Designing a minibinder against a Glutamicibacter mycothiol-dependent enzyme

The site posed a problem of mixed chemistry: a binder had to cover nonpolar side chains on helices while satisfying the charges and exposed backbone of a neighbouring loop. The target was a Glutamicibacter mycothiol-dependent enzyme of the maleylpyruvate isomerase family, possibly a single domain of it.

Target sequence: MSETDFYAAGRYLQNQMARLGPENLGQQSGCEHWDEQQLVNHVAQVATAIGDTAGGQRFSVSEHAETIASTPAEASASVQRALELLASGPLRAMSSIEFTAHAWDIGIGLDPDHRIPGELAESILVLARKMLTDDSRGSHFAPRQQAHHGASASEQLIAFLGRLPKTTAANP

Starting 82-residue binder: MSFFDFLAYFLIAAFAADDDDETDEERIEARYEFIRSLNLSKSTVKSVKKRIKRIYKESGKNPNIKLDIIALKKVEEELEKQ

Backbone model:
């Protein structure tokens, strides 16, 4: 796992949050059940929890993180702190994927043609495939969604992540 | 997908490729050590366990996911003693 993926994912997320303000925080995000404000709330809580582990605290996030109000600037500061403080460990891999996915969720809510930056998308796709292999998804999860031919790395990554079951694993 | 669903699937994926040479006790121990390395709060462990129990039922009671549940219970019990 590359340390540059973690920083790049966090920066991408910060860049998307910088586009948010009162005029668009009420818009639907790429997260089906959340507007942009709720997504920012969630990001702030997760990023804060990640940063807190560097100080020896246990990783803790509320079941209702999307209801705990935060501004985009506050969420971005929490992400920055997490990037500066989290030295190593499996939370970095998780955070890289989480930050990239939610940055895309923000961006697609603002622009239907939004894409994850190509180099980052390629790196995160490699990481996600290592952690969510067909063997790990096999007989117990829905098959991953196949991206169309000619799909960009961004499209492939989003398709790959969209096959995680919400309620019922499909029988392959 | 909630963050806890993502974390549950992340844990399941980490141990999906079984080694035929391992006993269930060895497999549980590996899961236990990995979960401990995440340094989760008691409430976060409970939230992840809830999702993994749901996934377990939906999978037709996959025995590998059962091992994840057992490991999470061990971590939860350890945290309750602190």
């Amino acid at each position: 796992m590359s340390e540059t993926d973690f920083y790049a994912a966090g920066r991408y997320l910060q860049n998307q949050m910088a586009r948010l303000g009162p005029e668009n925080l009420g818009q639907q995000s790429g997260c089906e059940h959340w507007d942009e404000q709720q997504l920012v709330n969630h990001v702030a809580q997760v990023a804060t929890a990640i940063g807190d582990t560097a100080g020896g605290q246990r990783f803790s996030v509320s079941e209702h993180a999307e209801t705990i109000a935060s501004t985009p600037a506050e969420a971005s500061a929490s992400v920055q702190r997490a990037l500066e403080l989290l030295a190593s460990g499996p939370l970095r891999a998780m955070s890289s994927i989480e930050f990239t996915a939610h940055a895309w969720d923000i961006g697609i809510g603002l622009d239907p043609d939004h894409r994850i930056p190509g180099e980052l998308a390629e790196s995160i796709l490699v990481l996600a495939r290592k952690m969510l292999t067909d063997d790990s998804r096999g007989s117990h999860f829905a098959p991953r969604q196949q991206a169309h031919h000619g799909a960009s790395a961004s499209e492939q990554l989003i398709a790959f992540l969209g096959r995680l079951p919400k309620t019922t694993a499909a029988n392959p | 997908m909630s963050f806890f669903d993502f974390l549950a699937y992340f844990l399941i994926a980490a141990f999906a490729a079984d080694d035929d040479d391992e006993t269930d006790e060895e497999r549980i121990e590996a899961r236990y050590e990995f979960i401990r390395s995440l340094n989760l709060s008691k409430s976060t462990v409970k939230s992840v366990k809830k999702r993994i129990k749901r996934i377990y039922k939906e999978s037709g009671k996959n025995p590998n996911i059962k091992l994840d549940i057992i490991a999470l219970k061990k971590v939860e019990e350890e945290l309750e003693k602190q």

All structures and effects came from computation, and none was measured experimentally. Each candidate was built on the reference, meaning the best design up to that point, and compared with it.

The first candidate, N39D+S41Y, changed a binder loop. Asn39 hydrogen-bonded to target Arg58 and the Gln57 backbone, Ser41 bonded to target Ser60, and both paired with the backbone of target Phe59. Following these replacements, predicted binding was greatly reduced. No reliable pose emerged, so disruption of the loop pairing was only a plausible cause, and neither replacement could be singled out.

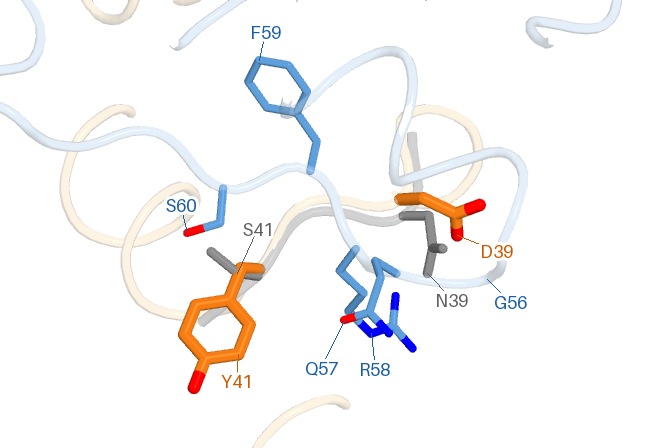
N39D+S41Y beside target Gly56 to Ser60, with old side chains gray, new ones orange and target residues blue. These views use one predicted model apiece and draw its polar contacts as dashes; the text counts only contacts that most of the models share.

F34I+S37Y altered the binder's second helix, where Phe34 rested on target Pro90 and Ser37 grazed it. With this pair introduced, binding was predicted to weaken. Tyr37 settled against the proline, but Ile34 made no lasting contact, and the shifted binder lost the hydrogen bond from its Thr44 to the target Phe59 backbone. The new packing apparently did not repay those losses.

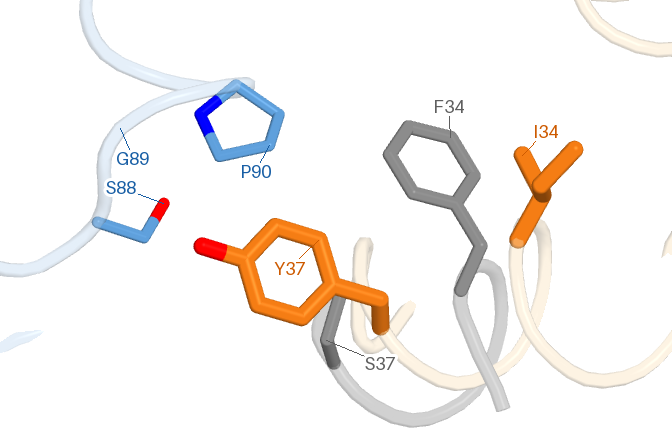
F34I+S37Y near target Ser88, Gly89 and Pro90.

F4Y+F10R changed the first helix, where Phe4 lay against target Val61, Ser62 and Glu63, and Phe10 against target Met94 and Met131. This variant's modelled binding fell far below the reference's, and it could not be placed with confidence. Burying a charge between methionines was a likely cost, although the tyrosine may also have contributed.

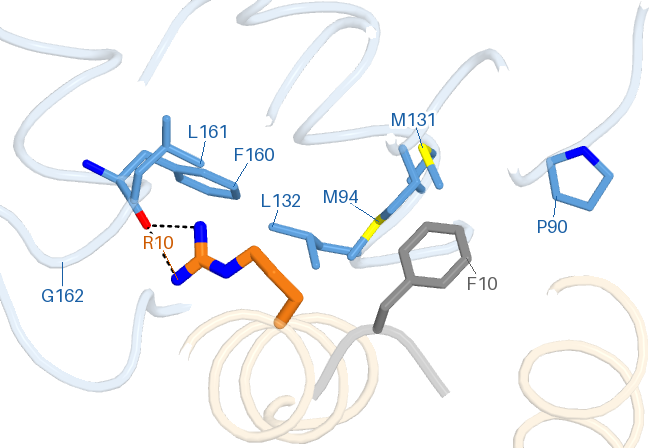
F10R among target residues including Pro90, Met94 and Met131.

S41D replaced only the serine that bonded to target Phe59 and Ser60. Against the target, this form was predicted to perform on a par with the reference, and it was not retained. Asp41 preserved both hydrogen bonds and added contact with target Arg58, suggesting that either small polar side chain could serve here.

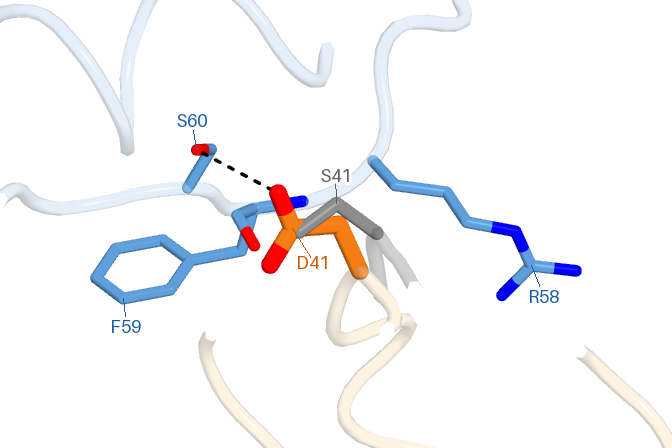
S41D beside target Arg58, Phe59 and Ser60.

F6L+I12K returned to the first helix, where Phe6 touched target Met94 and Ile97, and Ile12 touched target Phe141. In the predictions, this mutant looked like an improvement, and it became the reference. Leu6 sat against target Met94 and Glu98, Lys12 had no stable partner, and the pose moved so that binder Tyr9 bonded to the target Phe160 backbone. A smaller nonpolar residue may have seated the helix better, but the replacements were not tested separately.

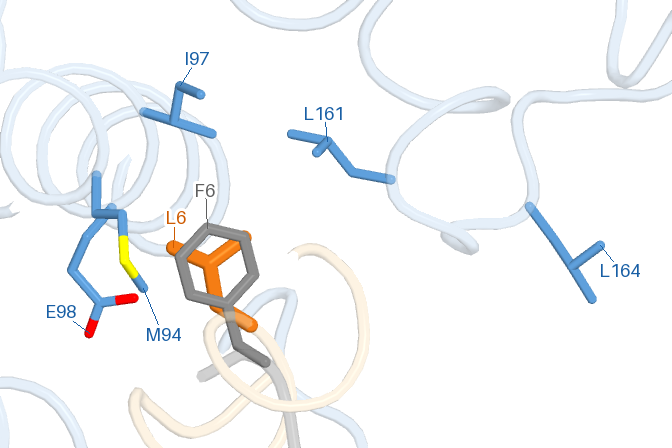
F6L among target residues including Met94, Ile97 and Glu98.

L38M+L79R replaced a second-helix leucine lying on target Pro90 and a fourth-helix leucine lying on target Arg58. Following this change, computed binding dropped sharply. Met38 only brushed target Phe59, Pro90 and Leu91, Arg79 brought its positive charge close to target Arg58, and binder Tyr9 lost its hydrogen bond. Looser packing and charge repulsion could both have played a part.

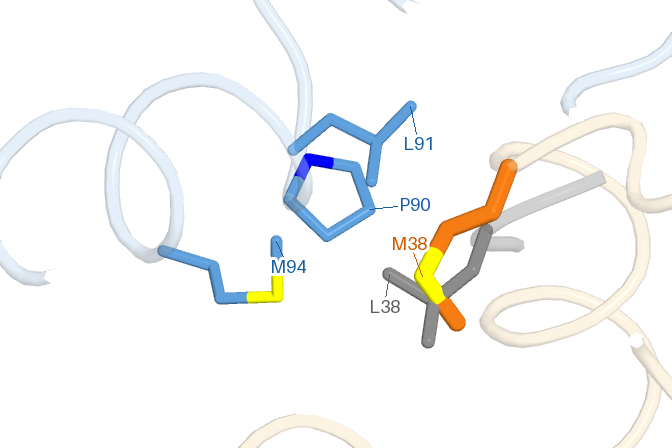
L38M near target Pro90, Leu91 and Met94.

S47A removed a third-helix hydroxyl that hydrogen-bonded to target Glu63. With alanine introduced, binding was expected to stay about the same, and the reference stood. Ala47 still touched the glutamate, while binder Phe3 lost contact with target Val46 and Glu98. The hydrogen bond seemed dispensable, perhaps because nearby basic binder residues also engaged that glutamate.

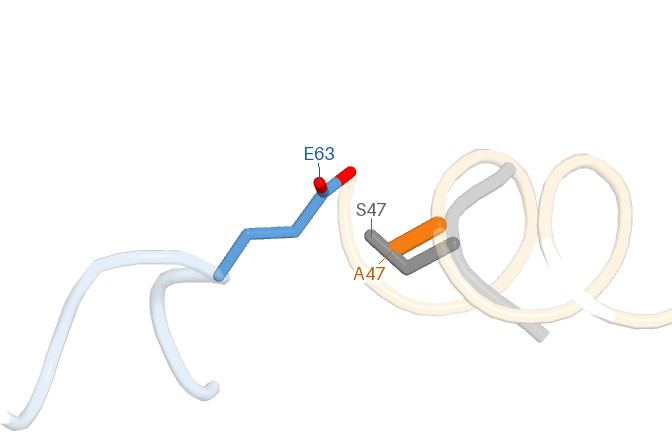
S47A beside target Glu63.

S2N changed a residue near the binder's amino terminus that leaned on target Trp34. This variant underperformed the reference in predicted binding. Asn2 kept that contact and also reached target His42, so the contacts did not explain the decline.

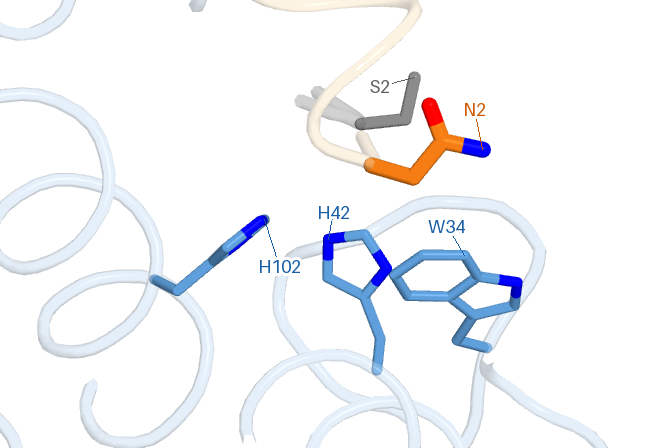
S2N near target Trp34, His42 and His102.

T44V+K50R altered the third helix, where Thr44 hydrogen-bonded to the target Val61 backbone and Lys50 formed a salt bridge with target Glu63. Against the target, this form was computed to perform better than the reference, and both replacements were carried forward. Val44 nestled against target Phe59 and Ser60, while Arg50 kept the salt bridge. As the pose adjusted, binder Phe10 traded target Ile97 for Pro90, binder Ala16 reached target Asp134, and binder Asn39 bonded to the target Gly56 backbone, although binder Tyr9 lost its bond. Valine, similar to threonine in shape but nonpolar, may have suited its aromatic neighbour, though the arginine could also have been responsible.

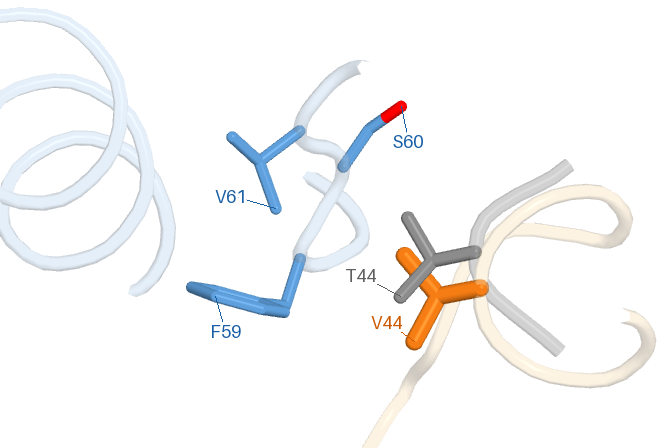
T44V beside target Phe59, Ser60 and Val61.

N39Y+Q82I replaced two binder amides that hydrogen-bonded to target Arg58. Asn39 also bonded to the target backbone at Gly56, Gln57 and Phe59. Following these replacements, modelled binding was reduced. In the shifted pose, Tyr39 lay against target Gln57 and Arg58 but kept only the backbone pairing among its hydrogen bonds, and Ile82 scarcely reached the arginine. Packing seemed a poor substitute for polar bonds along this loop.

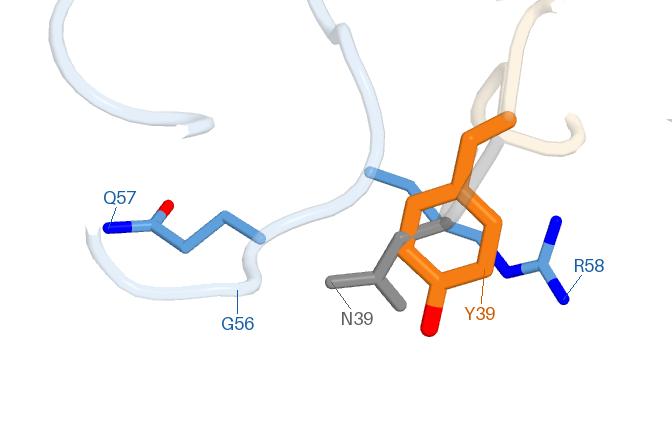
N39Y beside target Gly56, Gln57 and Arg58.

N62S changed a binder loop residue that had no persistent contact with the target. With serine introduced, binding was predicted to weaken greatly, and no dependable pose was found. Interface contacts offered no explanation, though the asparagine may have supported the binder's own fold.

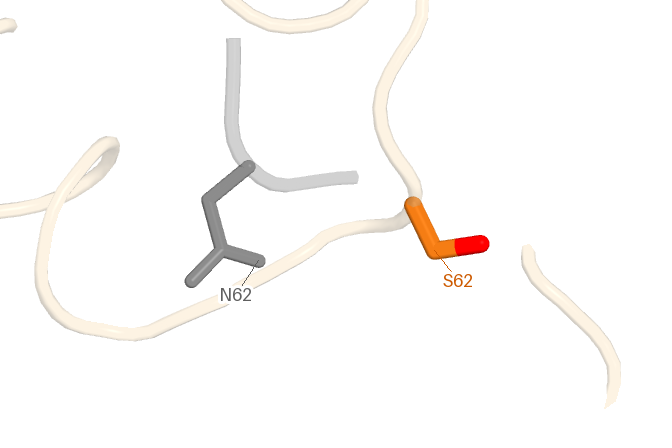
N62S laid onto the reference pose, with no target residue near enough to draw.

M1S+F10W replaced Met1, which touched target Leu161, and Phe10, which sat among target Pro90, Met94 and Met131. This variant's computed binding fell short of the reference's. Ser1 only skimmed target Trp34. Trp10 kept the old partners and added target Ala93, but the binder moved and its Ala16 left target Asp134. The larger ring may have displaced the helix, or losing the methionine may have mattered.

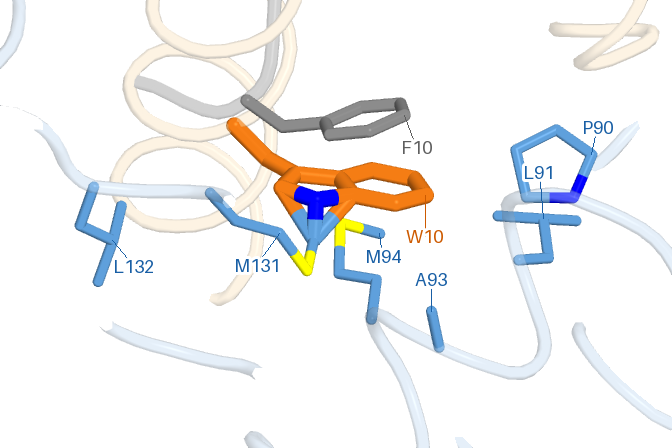
F10W among target residues including Pro90, Ala93, Met94 and Met131.

V44L enlarged the binder residue resting on target Phe59 and Ser60. Against the target, this form was predicted to perform far worse than the reference. Leu44 held only Phe59, and the pose shifted. Binder Phe10 exchanged target Pro90 for Leu132, and the links to target Asp134 and Gly56 disappeared. The position apparently needed a compact side chain, with nonpolar character alone being insufficient.

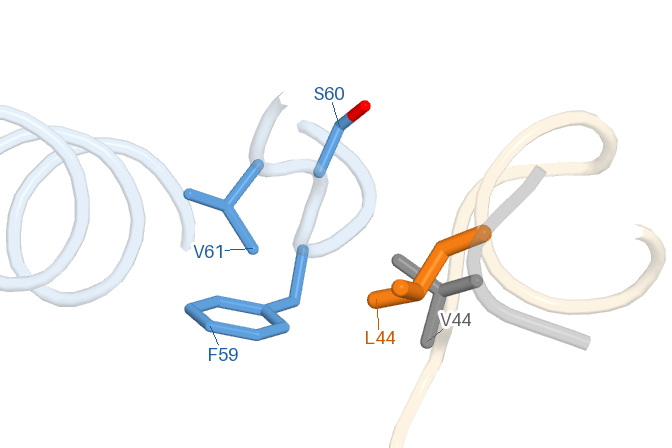
V44L beside target Phe59, Ser60 and Val61.

M1Y+F3H changed the methionine touching target Leu161 and the first-helix ring lying among target Phe59, Met94 and Glu98. Frankly, this mutant looked like a large step backward in the predictions, with no trustworthy pose. The more polar histidine may have failed to bridge the target's loop and helix, although its effect was not separated from that of Tyr1.

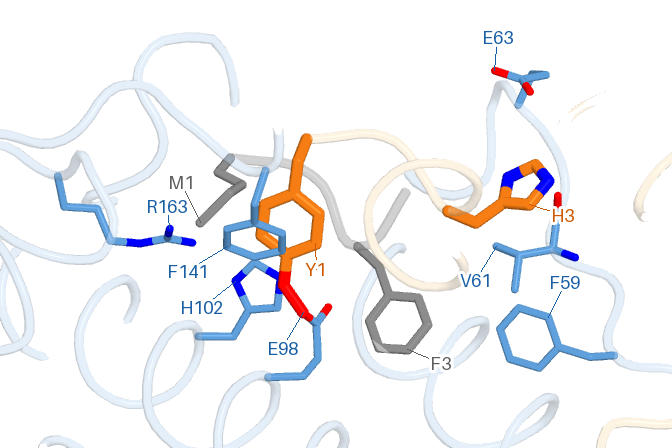
M1Y+F3H near target residues including Phe59, Glu98 and His102.

L79M replaced a leucine that by then only grazed target Arg58. Following this replacement, predicted binding was much reduced. Met79 pressed on the arginine and the binder Leu40 backbone gained a bond to it, but binder Gln82 lost its own, and binder Met1 left target Leu161. Like the earlier arginine at position 79, the longer side chain may have disturbed the arrangement around target Arg58.

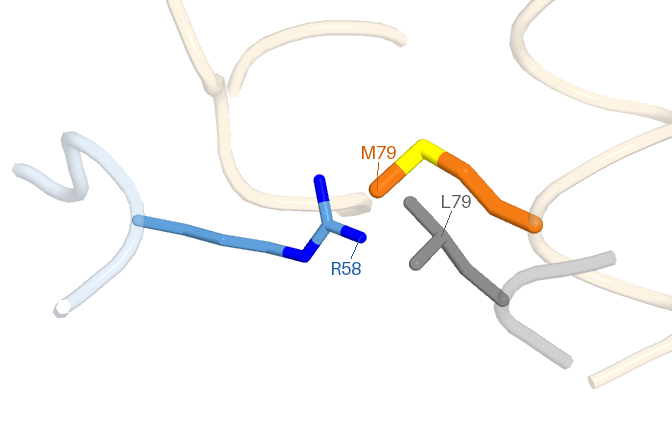
L79M beside target Arg58.

Q82E changed the binder's terminal glutamine, which hydrogen-bonded to target Arg58. With glutamate introduced, binding was predicted to improve, and the replacement was kept. Glu82 formed a salt bridge with the same arginine. The gain probably came from adding a complementary charge with almost no change in size.

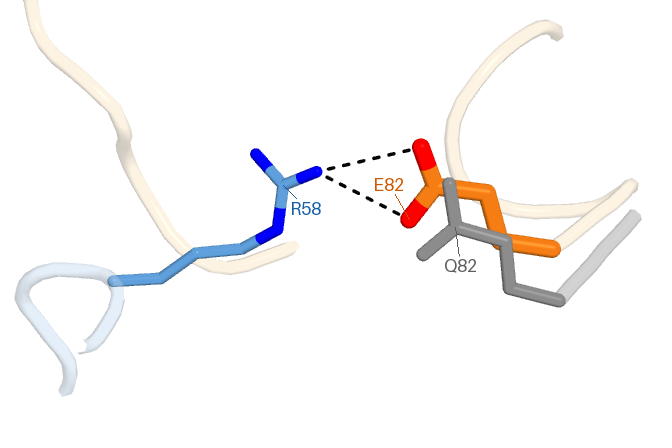
Q82E beside target Arg58.

The best design overall carried F6L+I12K+T44V+K50R+Q82E and was predicted to bind far better than the start, with a confidently modelled interface.

Final sequence: MSFFDLLAYFLKAAFAADDDDETDEERIEARYEFIRSLNLSKSVVKSVKRRIKRIYKESGKNPNIKLDIIALKKVEEELEKE

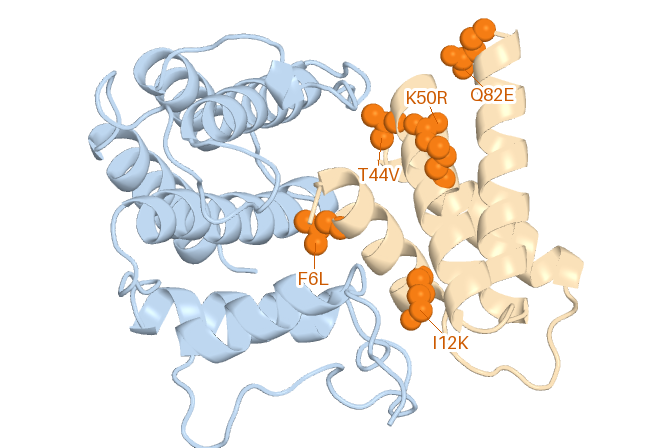
The final complex, with the target pale blue, the binder pale orange and side chains that differ from the start as orange spheres.

The predictions favored a nonpolar face on the binder's first helix, with Phe3, Leu6, Leu7 and Phe10 gathered around target Met94, and Phe4 against target Val61 to Glu63. Along the target's Gly56 to Ser60 loop, they favored hydrogen bonding from binder Asn39 and a small polar residue at position 41, backed by a compact valine at 44. Target charges were met by their opposites: binder Glu82 faced Arg58, and binder Arg50 and Arg51 faced Glu63, where the hydroxyl of binder Ser47 appeared optional.

Single replacements in the binder argued against leucine at 44, methionine at 79, asparagine at 2 and serine at 62. With less certainty, because they came in pairs, the predictions also disfavored histidine at 3, charge or extra bulk at 10, replacing Phe34, Leu38 or Asn39, and placing a positive charge beside target Arg58.